Q: The site on this DUF4136 domain-containing protein from Opitutaceae mixes greasy side chains with charged ones, across strands and loops. How can an 84-residue helical minibinder cover the first kind while satisfying the second?

Target: MRLLLLIVSLASLTACSSTDIRRDPATDLNQFKRFYVETRINDNHATDAVIAAELRSLGFEATHGHLTMIPDDIDVLITYDARWTWDFRSYLINLEITAQHPRTLKLIATGNAHHPGITKKEPAKMVRAIFKKFFKQT

Starting binder: MTVMEILEEMWKNAKTPREQKVQYMVARLFRLARLRYGRDKVITDDDLKEIMVEMAKNGHDPRDEGITPEELLEVFERARRAAQ

A model of the two together, with the target as the first chain:
Amino acid sequence: MRLLLLIVSLASLTACSSTDIRRDPATDLNQFKRFYVETRINDNHATDAVIAAELRSLGFEATHGHLTMIPDDIDVLITYDARWTWDFRSYLINLEITAQHPRTLKLIATGNAHHPGITKKEPAKMVRAIFKKFFKQT
Amino acid sequence: MTVMEILEEMWKNAKTPREQKVQYMVARLFRLARLRYGRDKVITDDDLKEIMVEMAKNGHDPRDEGITPEELLEVFERARRAAQ
């Protein structure tokens, strides 16, 4: 009984963090060059800038800004949904990133990283977890 | 002022969170229509409806949030009138 409870408790800690992805198997995101990260309407944590910086670190051309600043010549439109909570400072507990063709709006990929407030993870690490799966060669 | 500029001012100056969401959605639909159809096309209600259909196929149906296409198109019409 005690060993089983200990094993379940340890599994619960590891099961609290997850990264899930769905992507169009016909589309390889690595073929694209120019990305735009659209700022969410009420984002006061610069989450778009973090996402754009991670795309640039992977070798892509990435800019970010409001819907009015979306360039006409982008290859991929990135949107996101970020959920923050408070414990002495703001923490990102859930991040969804969506990649779409900008002209057709066809979904290329969506990913979700969930990290509940037990431990505090840097937002960039959550973005990297999603992008590791987005850009994984198959 | 252009239609896009008016739509941007509308959502930035919205008085309630719901009003802001509706107005932002219209501004976004319009910008996406401009990307799809080009800078030279006069964007119509039917153009926005086509964008709405594509978004719904991807699981982003405004009716799931209690927002009707008619409500969105009324905001667009107000912006067009203000741009004249």

A: The starting design lays its second helix across the site, with the first and third helices alongside. All structures and outcomes here are computed predictions, not measurements. Each candidate mutates the current lead and is compared with it.

Q: What does R to A at position 31 do? This helix 2 arginine touches target I70, hydrogen-bonds to its backbone and forms a salt bridge with target D72.

A: It ranks better and becomes the current lead. Alanine only grazes target L67 and T68. Perhaps the smaller side chain lets the helix settle, outweighing the lost polar bonds.

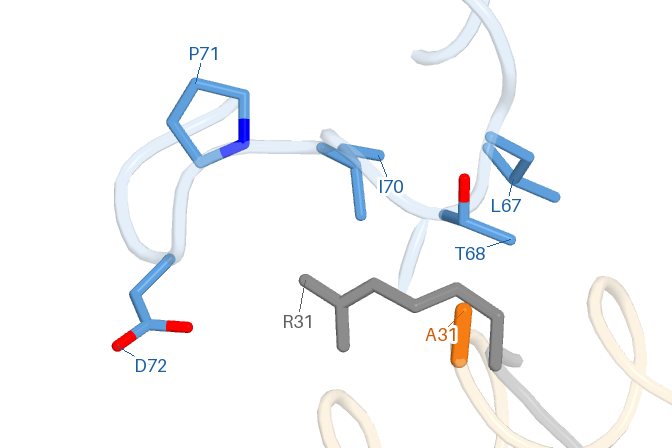
R to A at position 31 near target L67, T68, I70 and D72, with the old side chain gray, the new orange and the target blue. Only one of the repeated predictions is pictured each time, with dashes for its possible hydrogen bonds; a bond that most other predictions lack is treated as absent in the text.

Q: And L to F at position 35, with M to A at position 55? L35, on helix 2, meets target D72, P102 and R103; M55, on helix 3, skims target L105.

A: The ranking is about level, so the lead stands. F35 adds target I70 and A55 still skims L105, with no evident net benefit.

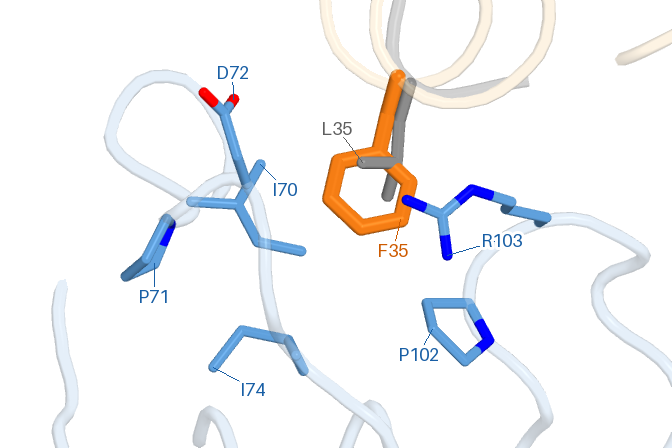
L to F at position 35, beside target I70, D72, P102 and R103.

Q: What about L to M at position 35, with R to W at position 39? Next to that leucine's patch, loop residue R39 forms a salt bridge with target D72.

A: This candidate ranks worse. M35 contacts target I70, P102 and the R103 backbone. W39 touches D72 but cannot balance its charge, a plausible cost, though either mutation could be responsible.

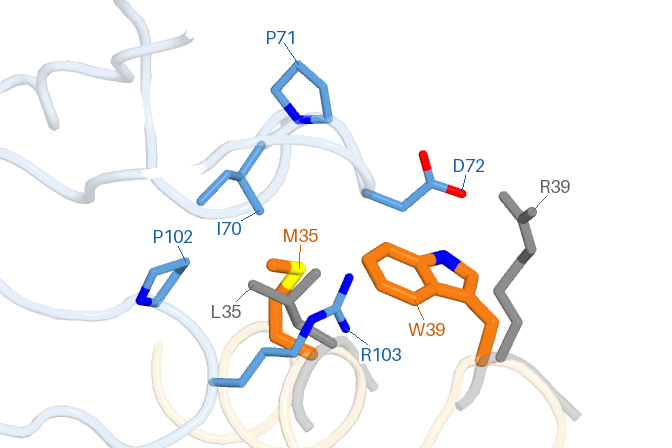
L to M at position 35 and R to W at position 39, near target I70, D72 and R103.

Q: Take E to A at position 8, with Q to S at position 20. E8, on helix 1, hydrogen-bonds to target T68; Q20, on helix 2, touches target I41 and hydrogen-bonds to N42.

A: Together they rank worse. Neither replacement keeps a steady contact, probably because both are too short.

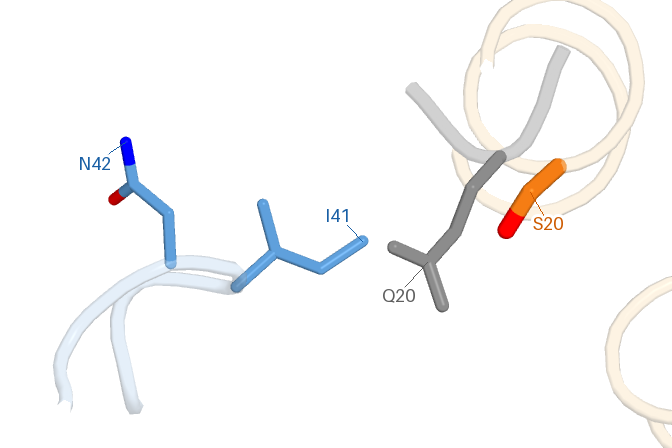
Q to S at position 20, near target I41 and N42.

Q: How about Q to N at position 20, with R to W at position 28? Besides Q20's contacts, this involves helix 2's R28, which lies against target L67 and pairs with target E38.

A: It ranks far worse, and no reliable bound arrangement emerges. Trading a salt bridge for a bulky ring may explain that, but the mutations aren't separated.

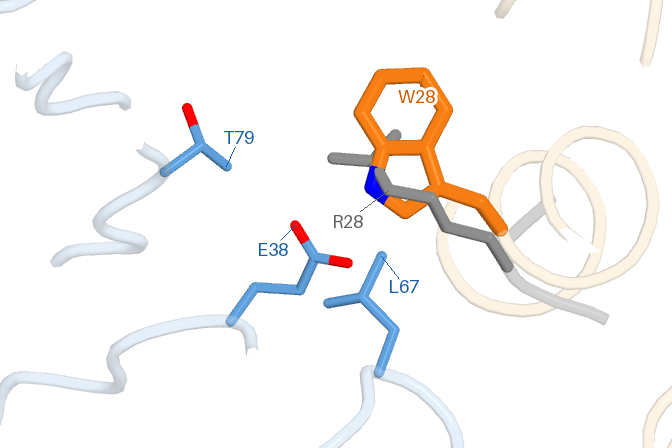
R to W at position 28, with target E38, L67 and T79.

Q: What of E to H at position 8, with W to Q at position 11? E8 bonds to target T68, while W11, also on helix 1, rests on target I41 and H66.

A: The pair ranks far worse. H8 makes no lasting contact, Q11 just brushes I41, and binder Y24 loses target H66. Helix 1 seems to lose both a polar and an aromatic hold.

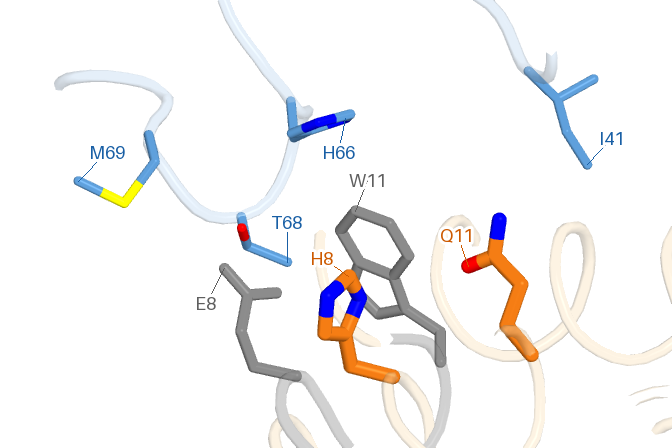
E to H at position 8 and W to Q at position 11, near target I41, H66 and T68.

Q: And E to Y at position 8 alone, again at the T68 contact?

A: That ranks far worse. Tyrosine touches T68 without the hydrogen bond, and binder W11 and Y24 both lose target H66. No replacement tried here keeps that bond, suggesting it helps position the helix.

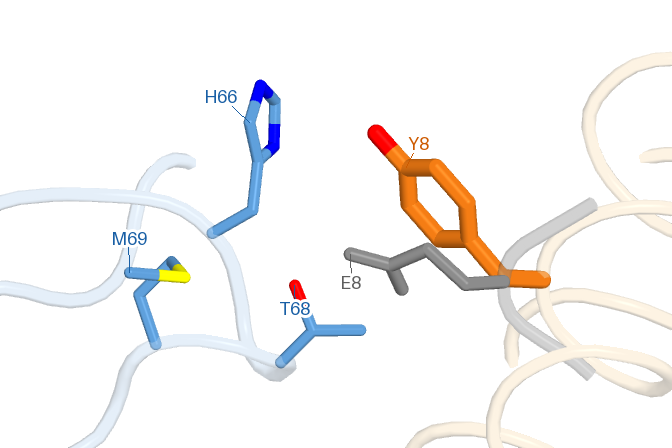
E to Y at position 8, beside target H66, T68 and M69.

Q: Consider Q to V at position 20, with H to A at position 60. Q20 meets target I41 and N42; loop residue H60 has no steady target contact.

A: This ranks better, and both mutations enter the lead. V20 only grazes I41 and A60 makes no stable contact. The contacts don't explain the gain, but the N42 bond appears dispensable.

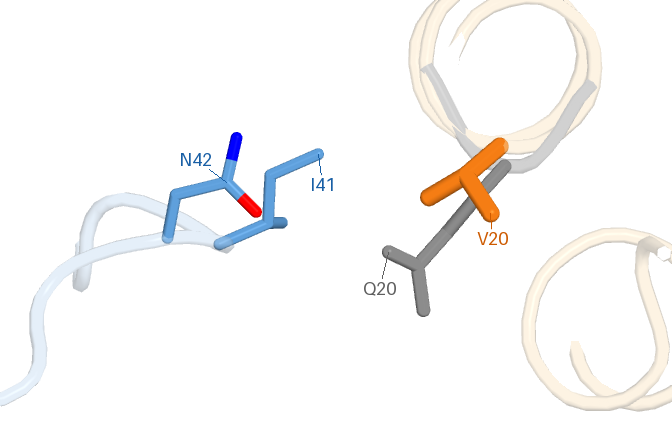
Q to V at position 20, near target I41 and N42.

Q: What happens with R to D at position 63, a loop residue without steady target contact?

A: It ranks about the same and isn't kept. Aspartate also stays clear, so the charge reversal probably goes unfelt.

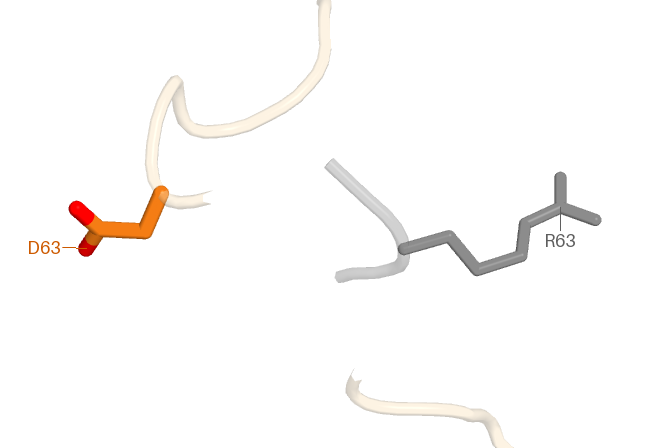
R to D at position 63, with the old binder overlaid on the new pose and no target residue near enough to draw.

Q: And N to A at position 58, with P to L at position 62? N58, on helix 3, hydrogen-bonds to the backbone of target L105; loop residue P62 makes no consistent contact.

A: The combination ranks better and takes over as lead. A58 nestles against target Q100 and L107, while L62 reaches target R40 and D81. Binder R36 now engages target R103 and T104. Broader packing probably helps, though neither mutation can take sole credit.

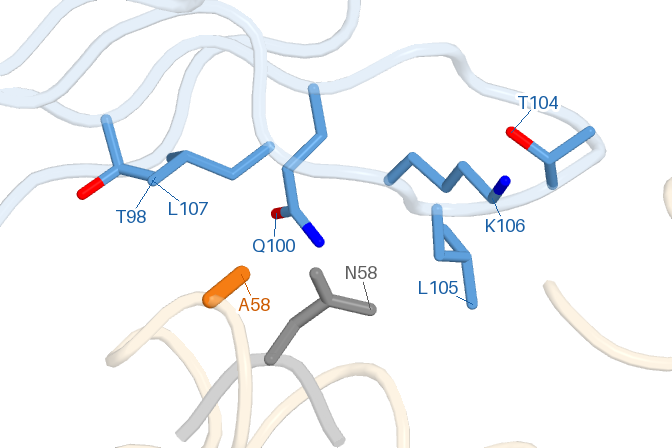
N to A at position 58, among target Q100, L105 and L107.

Q: What about L to M at position 32, with L to Y at position 35? On helix 2, L32 touches target L67 and L105; L35 now covers target I70, P102 and R103.

A: It ranks worse, although Y35 adds hydrogen bonds to the target backbone at P71, D73 and I74. M32 trades L105 for P102, possibly giving up useful hydrophobic contact.

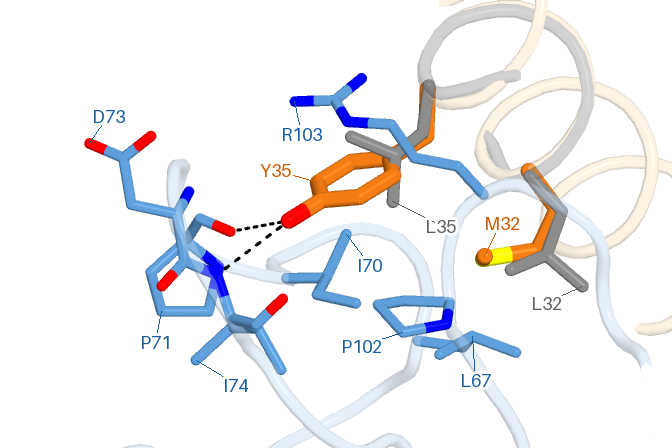
L to M at position 32 and L to Y at position 35, near target L67, I70, P71 and P102.

Q: And L to F at position 35 by itself, on that I70, P102 and R103 patch?

A: In this lead it ranks far worse. Phenylalanine keeps those contacts and adds target D72, which leaves the drop unexplained. Its earlier, neutral showing involved a different lead and a second mutation.

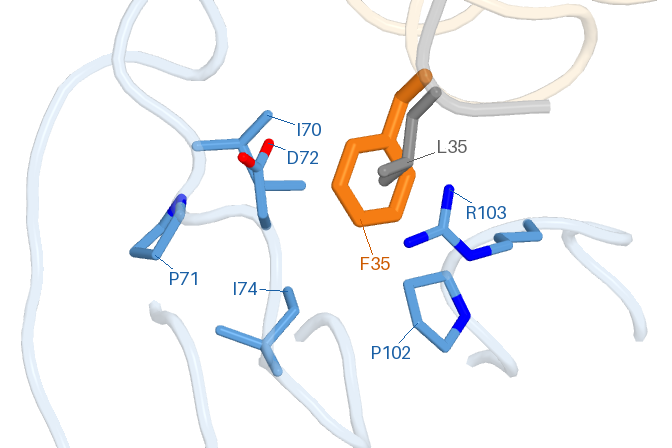
L to F at position 35, among target I70, D72, P102 and R103.

Q: How does L to H at position 35 fare on the same patch?

A: The ranking hardly moves, and leucine stays. Histidine touches the same residues as phenylalanine; being smaller and polar, it may sit more comfortably beside target D72.

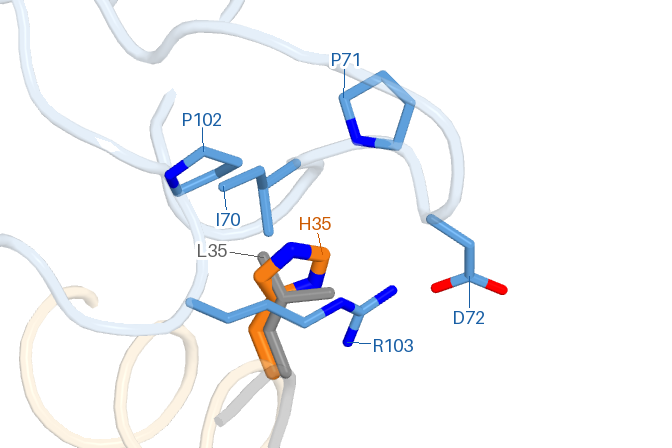
L to H at position 35, beside target I70, D72, P102 and R103.

Q: Take L to F at position 32, with A to K at position 60. L32 spans target L67 and L105; A60 now skims target T79, T98 and Q100.

A: This ranks worse. F32 adds target L77 and K60 barely reaches T98 and Q100, while binder L35 and R36 lose target R103. Extra bulk at either position may displace helix 2.

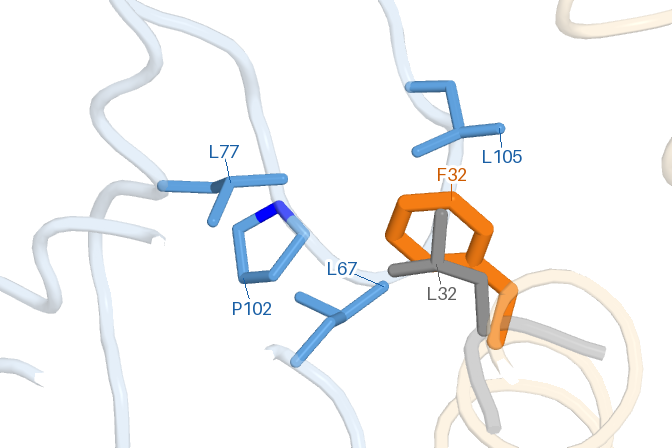
L to F at position 32, near target L67, L77 and L105.

Q: What about R to Q at position 36? This helix 2 arginine lies along target R103 and hydrogen-bonds to the T104 backbone.

A: It ranks far worse. Glutamine only brushes R103, and binder I51 and E54 lose target L105. Arginine's reach seems to secure this target loop.

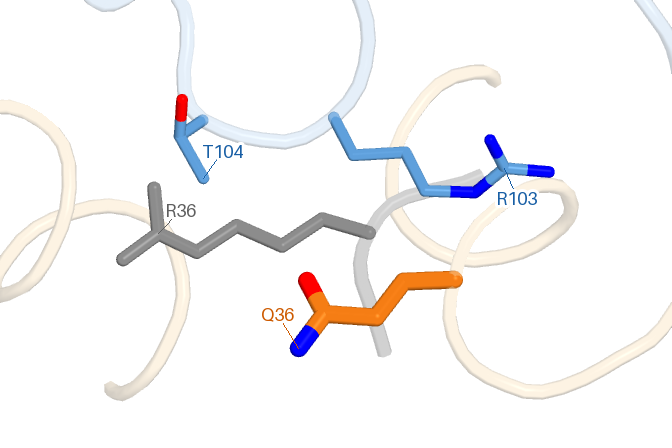
R to Q at position 36, beside target R103 and T104.

Q: And R to E at position 28, with L to M at position 32? R28 pairs with target E38, L32 touches target L105, and both meet L67.

A: The candidate ranks far worse, with no dependable placement on the target. Glutamate would face E38 with like charge, a likely problem, although M32 may contribute.

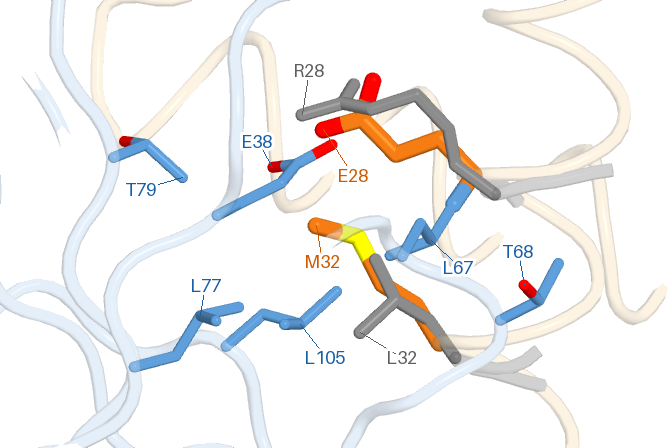
R to E at position 28 and L to M at position 32, near target E38, L67 and L105.

Q: Which design comes out on top?

A: The lead carrying V20, A31, A58, A60 and L62. It ranks far better than the start, with a confidently predicted interface.

Final binder: MTVMEILEEMWKNAKTPREVKVQYMVARLFALARLRYGRDKVITDDDLKEIMVEMAKAGADLRDEGITPEELLEVFERARRAAQ

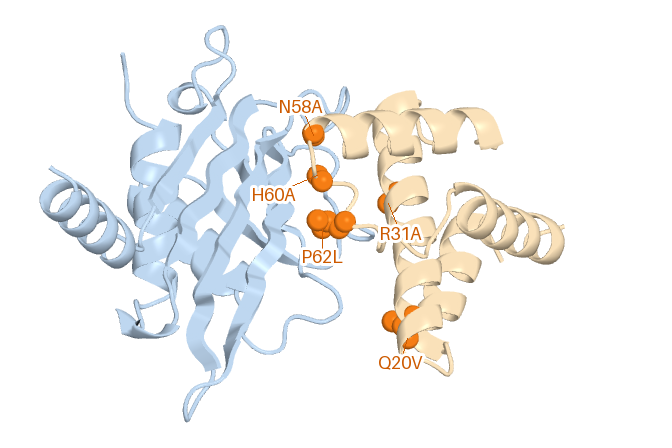
The final complex, with the target pale blue, the binder pale orange and side chains that differ from the start as orange spheres.

Q: So what does this target want from a binder?

A: The predictions favor binder E8 bonding to target T68, long R36 reaching the target T104 backbone, and small A31 beside T68. With evidence only from paired mutations, they also favor aromatic W11 on target I41 and H66, positive R28 and R39 opposite target E38 and D72, L32 between target L67 and L105, nonpolar A58 and L62, and V20 with A60. Binder Y24, never mutated, also bonds to target E38.

At position 35, leucine or histidine suits the target's I70 and P102 patch. The predictions discourage large aromatics at binder positions 8, 32 and 35, shortening R36, and removing the positive charges facing the target's acids.